# Minibinder mutations against FFONT_0032

The target was the UPF0235 protein FFONT_0032 from Fervidicoccus.

Target sequence: MPGKNGVAKSSIQIGNGFVDLIIYVKPKSKDTGIISERGELIFHSTQPPERGKVNASLIKFLSKLTGISSNKIEINRGEKDRVKTVRIYCDDPEKIVGLFAEYLSRE

Starting binder: DEDEDELYIIKITFENKNGEKIIMEIYVEVSKKELEEIILKIQIYILLRIKNAKFEVKVEPLDDED

Here is the predicted structure of the unmutated complex.
Amino acid sequence: MPGKNGVAKSSIQIGNGFVDLIIYVKPKSKDTGIISERGELIFHSTQPPERGKVNASLIKFLSKLTGISSNKIEINRGEKDRVKTVRIYCDDPEKIVGLFAEYLSRE
Amino acid sequence: DEDEDELYIIKITFENKNGEKIIMEIYVEVSKKELEEIILKIQIYILLRIKNAKFEVKVEPLDDED
Repeated sequence: MPGKNGVAKSSIQIGNGFVDLIIYVKPKSKDTGIISERGELIFHSTQPPERGKVNASLIKFLSKLTGISSNKIEINRGEKDRVKTVRIYCDDPEKIVGLFAEYLSRE
Repeated sequence: DEDEDELYIIKITFENKNGEKIIMEIYVEVSKKELEEIILKIQIYILLRIKNAKFEVKVEPLDDED
């Protein structure tokens, strides 16, 4: 069964041709970025919470961070909630993990 | 069989610029051989991108029980 809950609390999943992220979003922040707290990824954005602005900010940020075109980055959860599931389609998921590690090490 | 896919969590622990510990938890469903290749690739990418990286990698099968 797809969707078995064996991935509870994992912020990153890699598979064949993709990376999935579970990201908690915080709108109306002083700046835009990603931090990790106790293994959870938190995207804070200067954008307000409404009208898809945080979603657009997140996609743009991830595109910049990973070098992946924004049309290959999807928010797969249809909720208004602060927790988002994002899929990044890519040829080399391990490289994407390395880029996240590099980013988080600098922040 | 070594080609059988299993659920694993890869835990990478390192420090950010402020000395705070960062944990990345990566979920994969792969064979044991593929797991070793994935870990090696991740380690290489980290070392290529973070000069003098100090990090720890722990791997365990993902257990569905509490």

All structures and binding outcomes here were predicted by computation, not measured.

## A53F

Under A53F, predicted affinity for the target went down. Neither alanine nor phenylalanine at this binder loop position made lasting contact with the target, so the contacts did not explain the loss. The starting design remained the current lead.

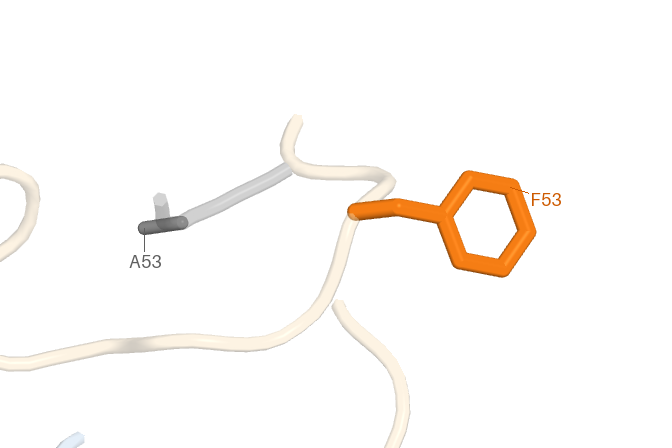
A53F with the old binder laid onto the new pose, old side chain gray and new orange; target residues, blue in other close-ups, are too distant to be drawn. Only one of the repeated predictions is pictured each time, with dashes for its possible hydrogen bonds; the description keeps to bonds found in a majority of the models.

## F14Y+E15K+D64L

F14Y+E15K+D64L gave what was likely a far poorer binder than the current lead. Binder F14 had rested against target A101, L104 and S105, binder E15 had grazed S105, and binder D64 had no stable partner. The candidate could not be placed reliably on the target, leaving no new contacts to compare and no single mutation to blame.

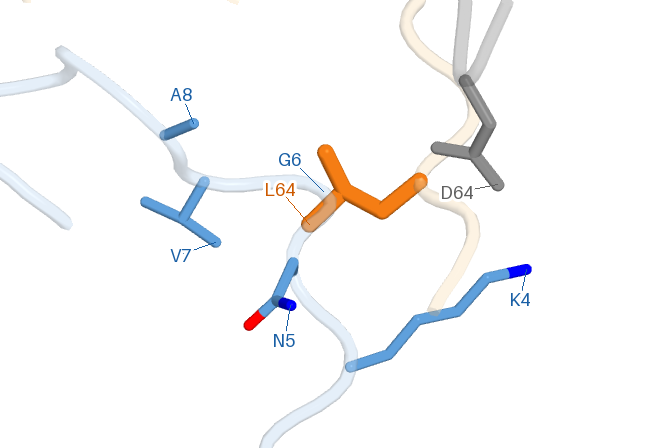
D64L, with the candidate laid onto the earlier design's pose, near target K4, N5, G6, V7 and A8.

## K17Y+E25S+V28F

The model said K17Y+E25S+V28F greatly weakened the interface. Binder Y17 kept the backbone hydrogen bond to target S105 and the contact with R106, but lost E107, an acidic residue that lysine may have suited better. Binder S25 still paired with the backbone of target I12, F28 still met target I14, and R49 gained target G98. These modest shifts did not explain so large a drop.

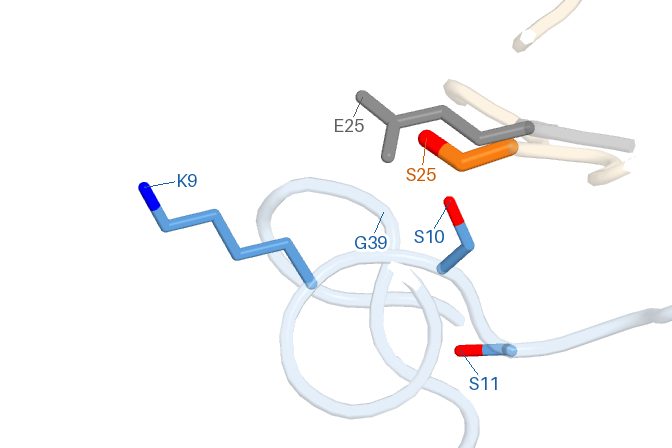
E25S with target K9, S10, S11 and G39.

## D64E

Under D64E, predicted affinity held steady, and the mutation was not kept. It lengthened an acidic side chain in a binder loop that had no lasting hold on the target before or after.

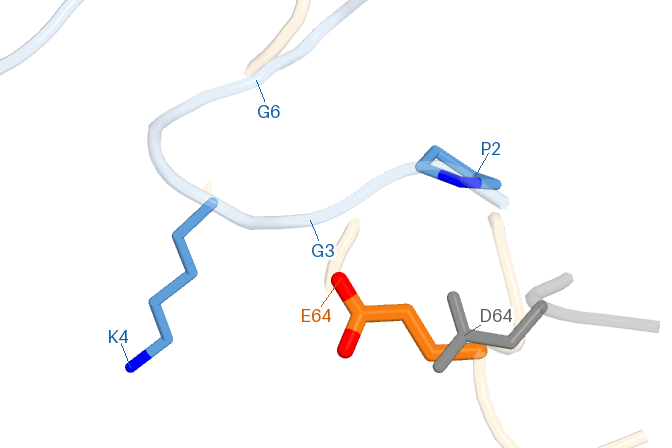
D64E with target P2, G3, K4 and G6.

## I22V+E25M+K51P

With I22V+E25M+K51P, the candidate was expected to bind better than the current lead, and replaced it. Binder M25 retained the backbone hydrogen bond to target I12 and added contact with target G39, perhaps because a flexible, uncharged side chain settled there more easily. Binder V22 still touched target L104, position 51 stayed off the interface, and binder I50 lost target A101. The gain could not be assigned to any one mutation.

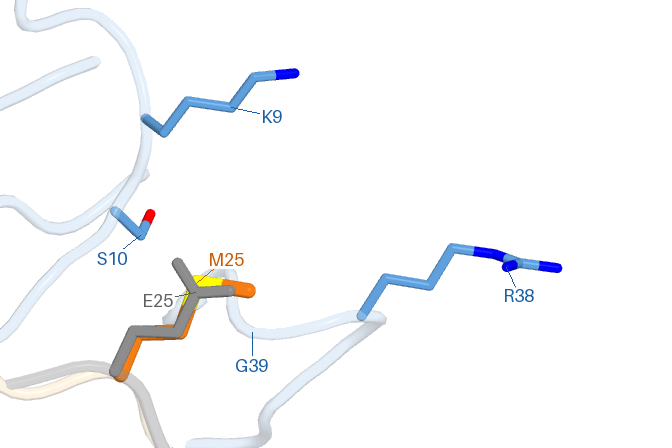
E25M with target K9, S10, R38 and G39.

## F14L

The model said F14L left the interface about as strong, so the current lead kept F14. On the binder's first strand, phenylalanine had reached target A101, L104 and S105, whereas leucine reached only A101. A smaller hydrophobic side chain apparently sufficed.

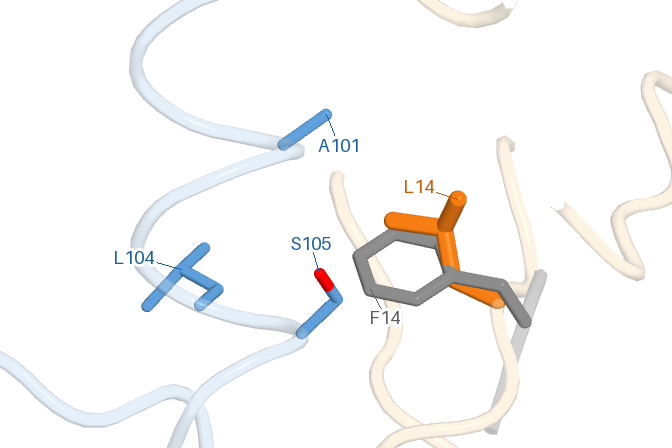
F14L with target A101, L104 and S105.

## I50Y

Under I50Y, computed affinity fell. This binder loop residue exchanged its contact with target E102 for one with S105, further along the same helix. The rigid aromatic ring may have been unable to sit where isoleucine had.

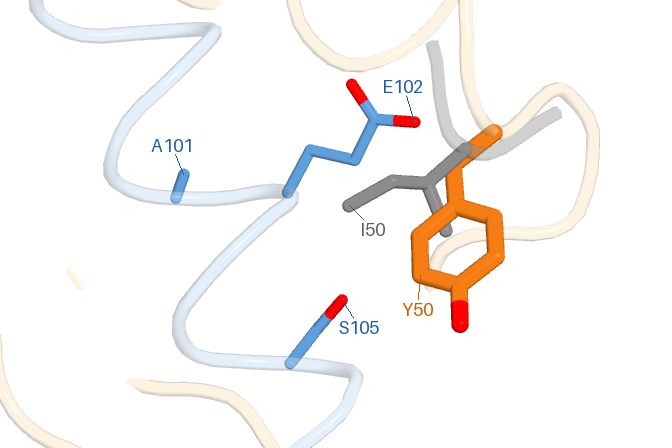
I50Y with target A101, E102 and S105.

## I26M

I26M made the candidate a poorer predicted binder than the current lead. From the binder's second strand, I26 had nestled against target I12, I14 and V97; methionine lost I14. Binder M25 gained a backbone hydrogen bond to target S11, and binder K41 gained salt bridges to target D92 and E94, but these did not compensate. A β-branched side chain, which favors strands, probably fitted this hydrophobic patch better.

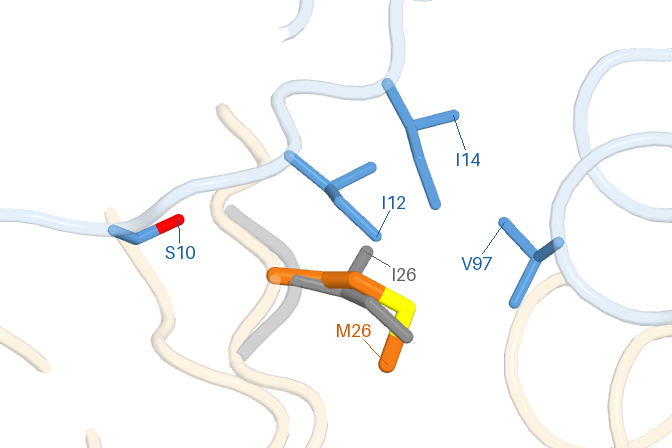
I26M with target S10, I12, I14 and V97.

## I50M

In the model, I50M left interface strength unchanged, and it was not carried forward. Methionine reached target S105, as tyrosine had, but also preserved the contact with target E102. This suggested that staying against E102 mattered more than reaching S105.

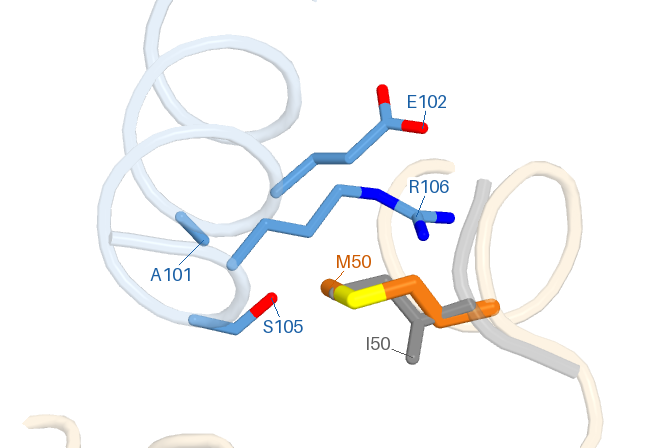
I50M with target A101, E102, S105 and R106.

## I26V

Under I26V, expected affinity stayed level, and the current lead retained I26. Valine, shorter but also β-branched, maintained the contacts with target I12, I14 and V97. Together with I26M, this implied that shape counted here as well as hydrophobicity.

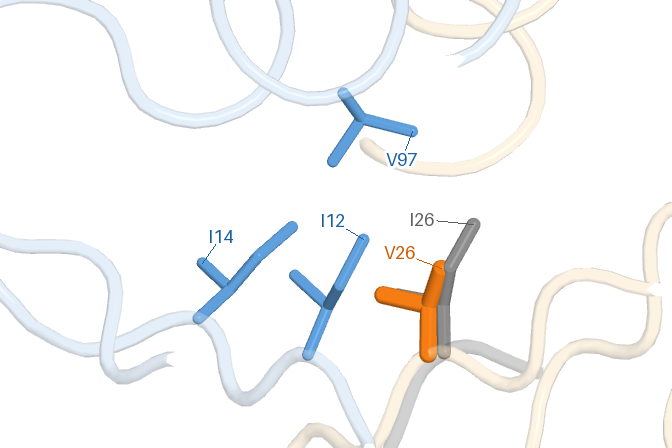
I26V with target I12, I14 and V97.

## D64L

D64L left the binder likely on par with the current lead and was not adopted. Neither aspartate nor leucine engaged the target consistently. Although the background had since changed, this pointed to F14Y, E15K or their combination as the source of the earlier large loss.

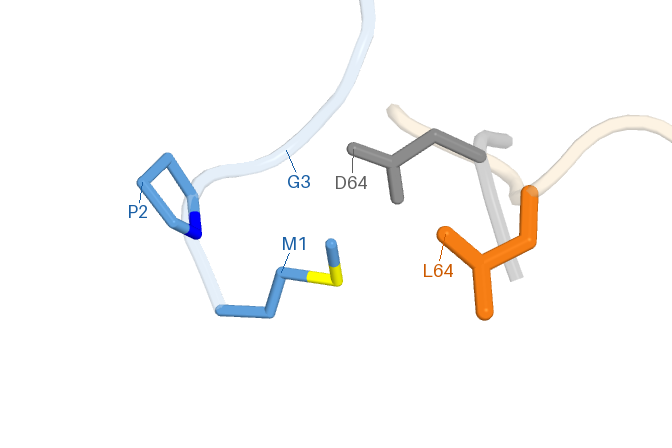
D64L with target M1, P2 and G3.

## I38L+K41M+I42V

The model said I38L+K41M+I42V weakened the interface. All three binder helix positions had leaned on target E94. L38 shifted to target I14, M41 stayed on E94 without a complementary positive charge, and the shorter V42 kept E94 but lost target V97. Looser packing or the missing charge could have been responsible, but the mutations were not tried separately.

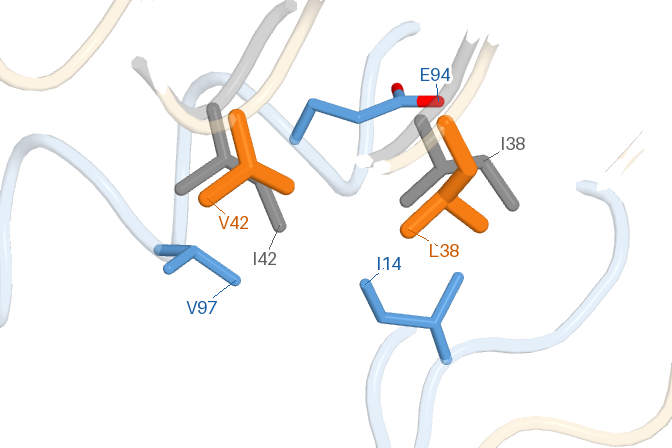
I42V and I38L with target I14, E94 and V97.

## N16V

Under N16V, predicted affinity dropped. Binder N16 had touched target S105 and E107 and hydrogen-bonded to the E107 backbone. Valine, whose side chain cannot form that bond, kept only S105. Binder K17 also lost its backbone bond to target S105, and binder F14 came away from target L104 and S105. Asparagine seemed to pin this region to the target's C-terminal end.

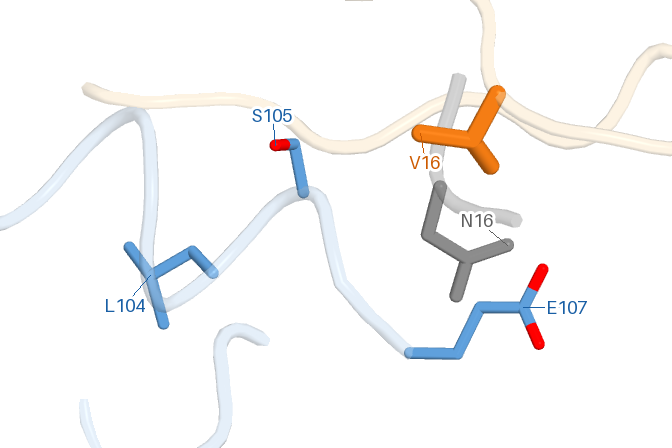
N16V with target L104, S105 and E107.

## N18D

With N18D, the binder was predicted to match the current lead, which stayed in place. Both asparagine and aspartate only brushed target E107, probably too lightly for the added negative charge to matter.

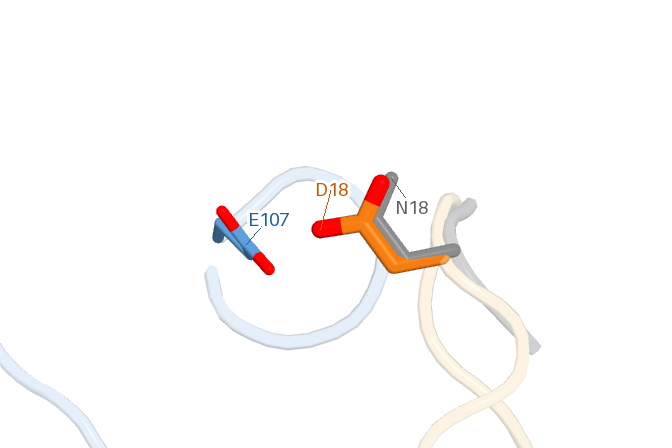
N18D with target E107.

## R49F

The model said R49F strengthened the interface, and this candidate became the current lead. Binder R49 had contacted target L99 and formed a salt bridge with E102. Phenylalanine gave up the bridge but lay across K95, G98, L99 and E102 on the target helix, while binder I50 regained target A101. Because glycine has no side chain, G98 plausibly left a shallow hollow suited to a flat ring.

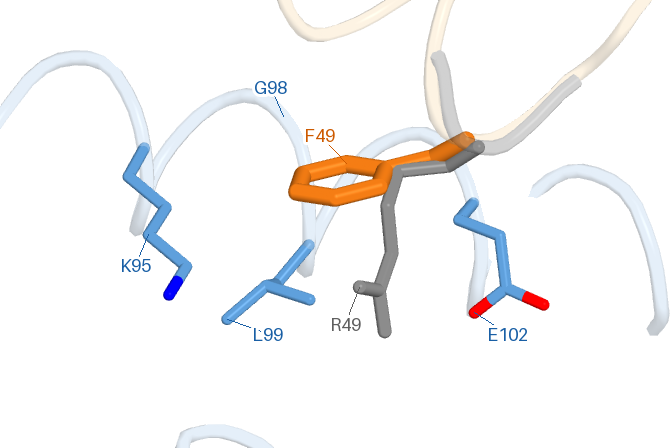
R49F with target K95, G98, L99 and E102.

## Y27F+K41E+F49S

Under Y27F+K41E+F49S, modelled affinity declined. Binder F27 preserved tyrosine's backbone bonds to target I12 and I14 and its contacts with S11 and Q13. Binder K41, by then salt-bridged to target D92 and E94, became a negative charge beside those same acids. Binder S49 touched only E102 of the target patch that F49 had covered. Repulsion and lost packing were both plausible causes, though neither was isolated.

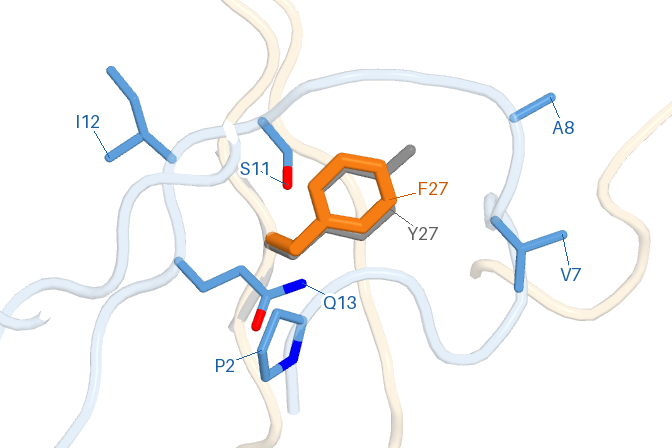
Y27F with target P2, V7, A8, S11, I12 and Q13.

## L7R

L7R produced a better predicted binder than the current lead and was carried forward. Neither leucine nor arginine at this position on the binder's first strand held a persistent contact with the target, so the contacts left the gain unexplained.

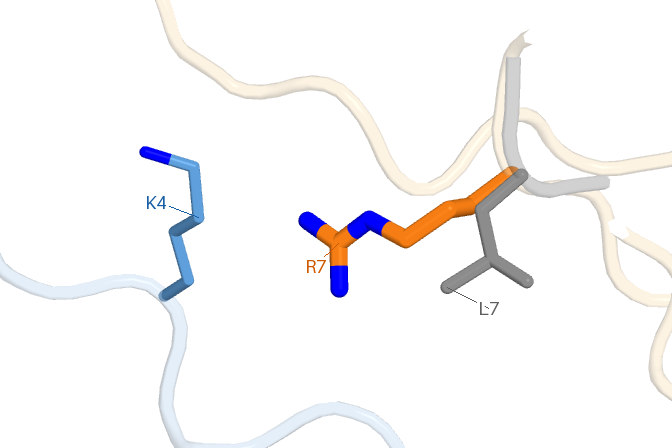
L7R with target K4.

## M24W

According to the model, M24W weakened the interface severely. Binder M24 had sat against hydrophobic target residues V97, F100, A101 and L104, and tryptophan kept these while adding I12. Binder K17 gained a hydrogen bond to the target R106 backbone, and binder M25 gained contact with target A8 and a hydrogen bond to S10. However, binder N16 lost its bond and packing with target E107, and binder V22 lost target L104. The bulky ring may have pushed its neighbors out of place.

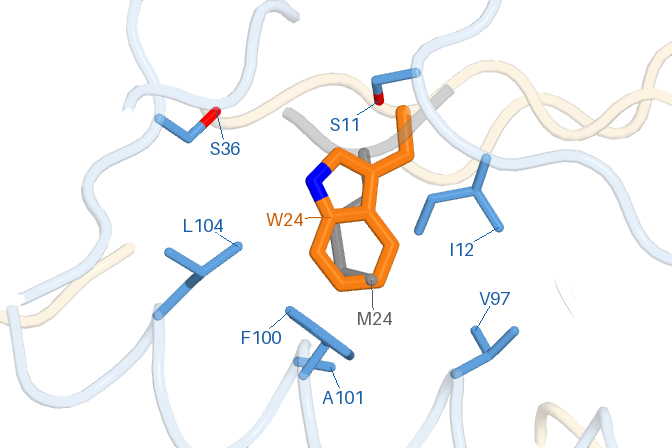
M24W with target I12, V97, F100, A101 and L104 among the surrounding residues.

## I9D+N16E+Y45Q

Under I9D+N16E+Y45Q, predicted affinity went down. Binder D9 formed a hydrogen bond to target S10, which isoleucine had only skimmed. Binder Q45 kept target E94 and K95 but lost tyrosine's hydrogen bond and packing with D92. Binder E16 let go of the target, perhaps repelled by its E107. As with N16V, binder F14 lost target L104 and S105, and binder K17 lost its backbone bond to S105. That resemblance made N16E a suspect without clearing the other mutations.

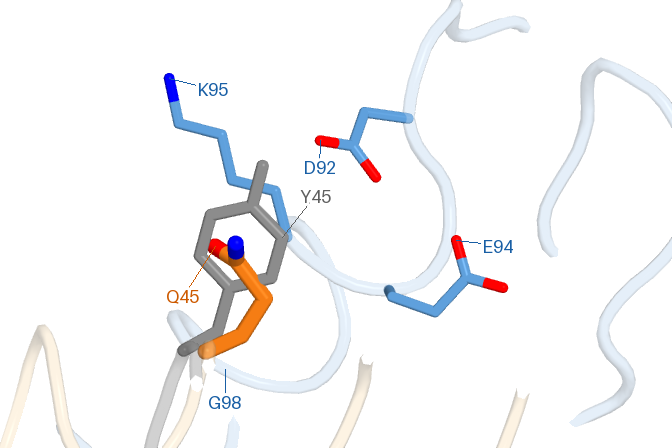
Y45Q with target D92, E94, K95 and G98.

## Final design: L7R+I22V+E25M+R49F+K51P

The best design was predicted to bind far better than the starting one, and its interface was modelled with confidence.

Final binder: DEDEDERYIIKITFENKNGEKVIMMIYVEVSKKELEEIILKIQIYILLFIPNAKFEVKVEPLDDED

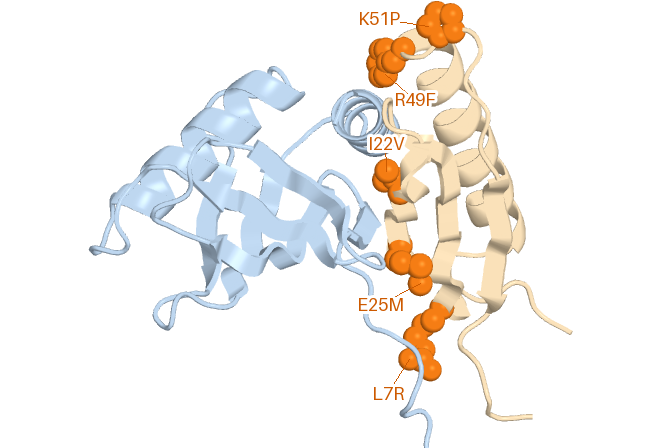
The whole final complex, target pale blue and binder pale orange, with side chains that differ from the start as orange spheres.

## What the target favored

The predictions favored a binder strand whose backbone, at positions 25 and 27, paired with target S11, I12 and I14. Between them, position 26 did best with β-branched isoleucine or valine against target I12, I14 and V97. Flexible methionine at binder position 24 suited the hydrophobic face of the target helix.

On the binder helix, the predictions favored phenylalanine at 49 over target G98 and L99, even at the cost of a salt bridge. Combined mutations suggested, less firmly, keeping isoleucines at 38 and 42, with a positive K41 and a hydrogen-bonding Y45 facing target D92 and E94.

Near the target's C-terminus, the favored binder residues were asparagine at 16, apparently supporting the backbone bond from K17, phenylalanine or leucine at 14, and isoleucine or methionine at 50. Away from the interface, arginine at 7 beat leucine and alanine at 53 beat phenylalanine, for unclear reasons.

The predictions disfavored tryptophan at binder position 24, methionine at 26, tyrosine at 50, loss of the hydrogen bond at 16 and, probably, acidic side chains at 16 or 41.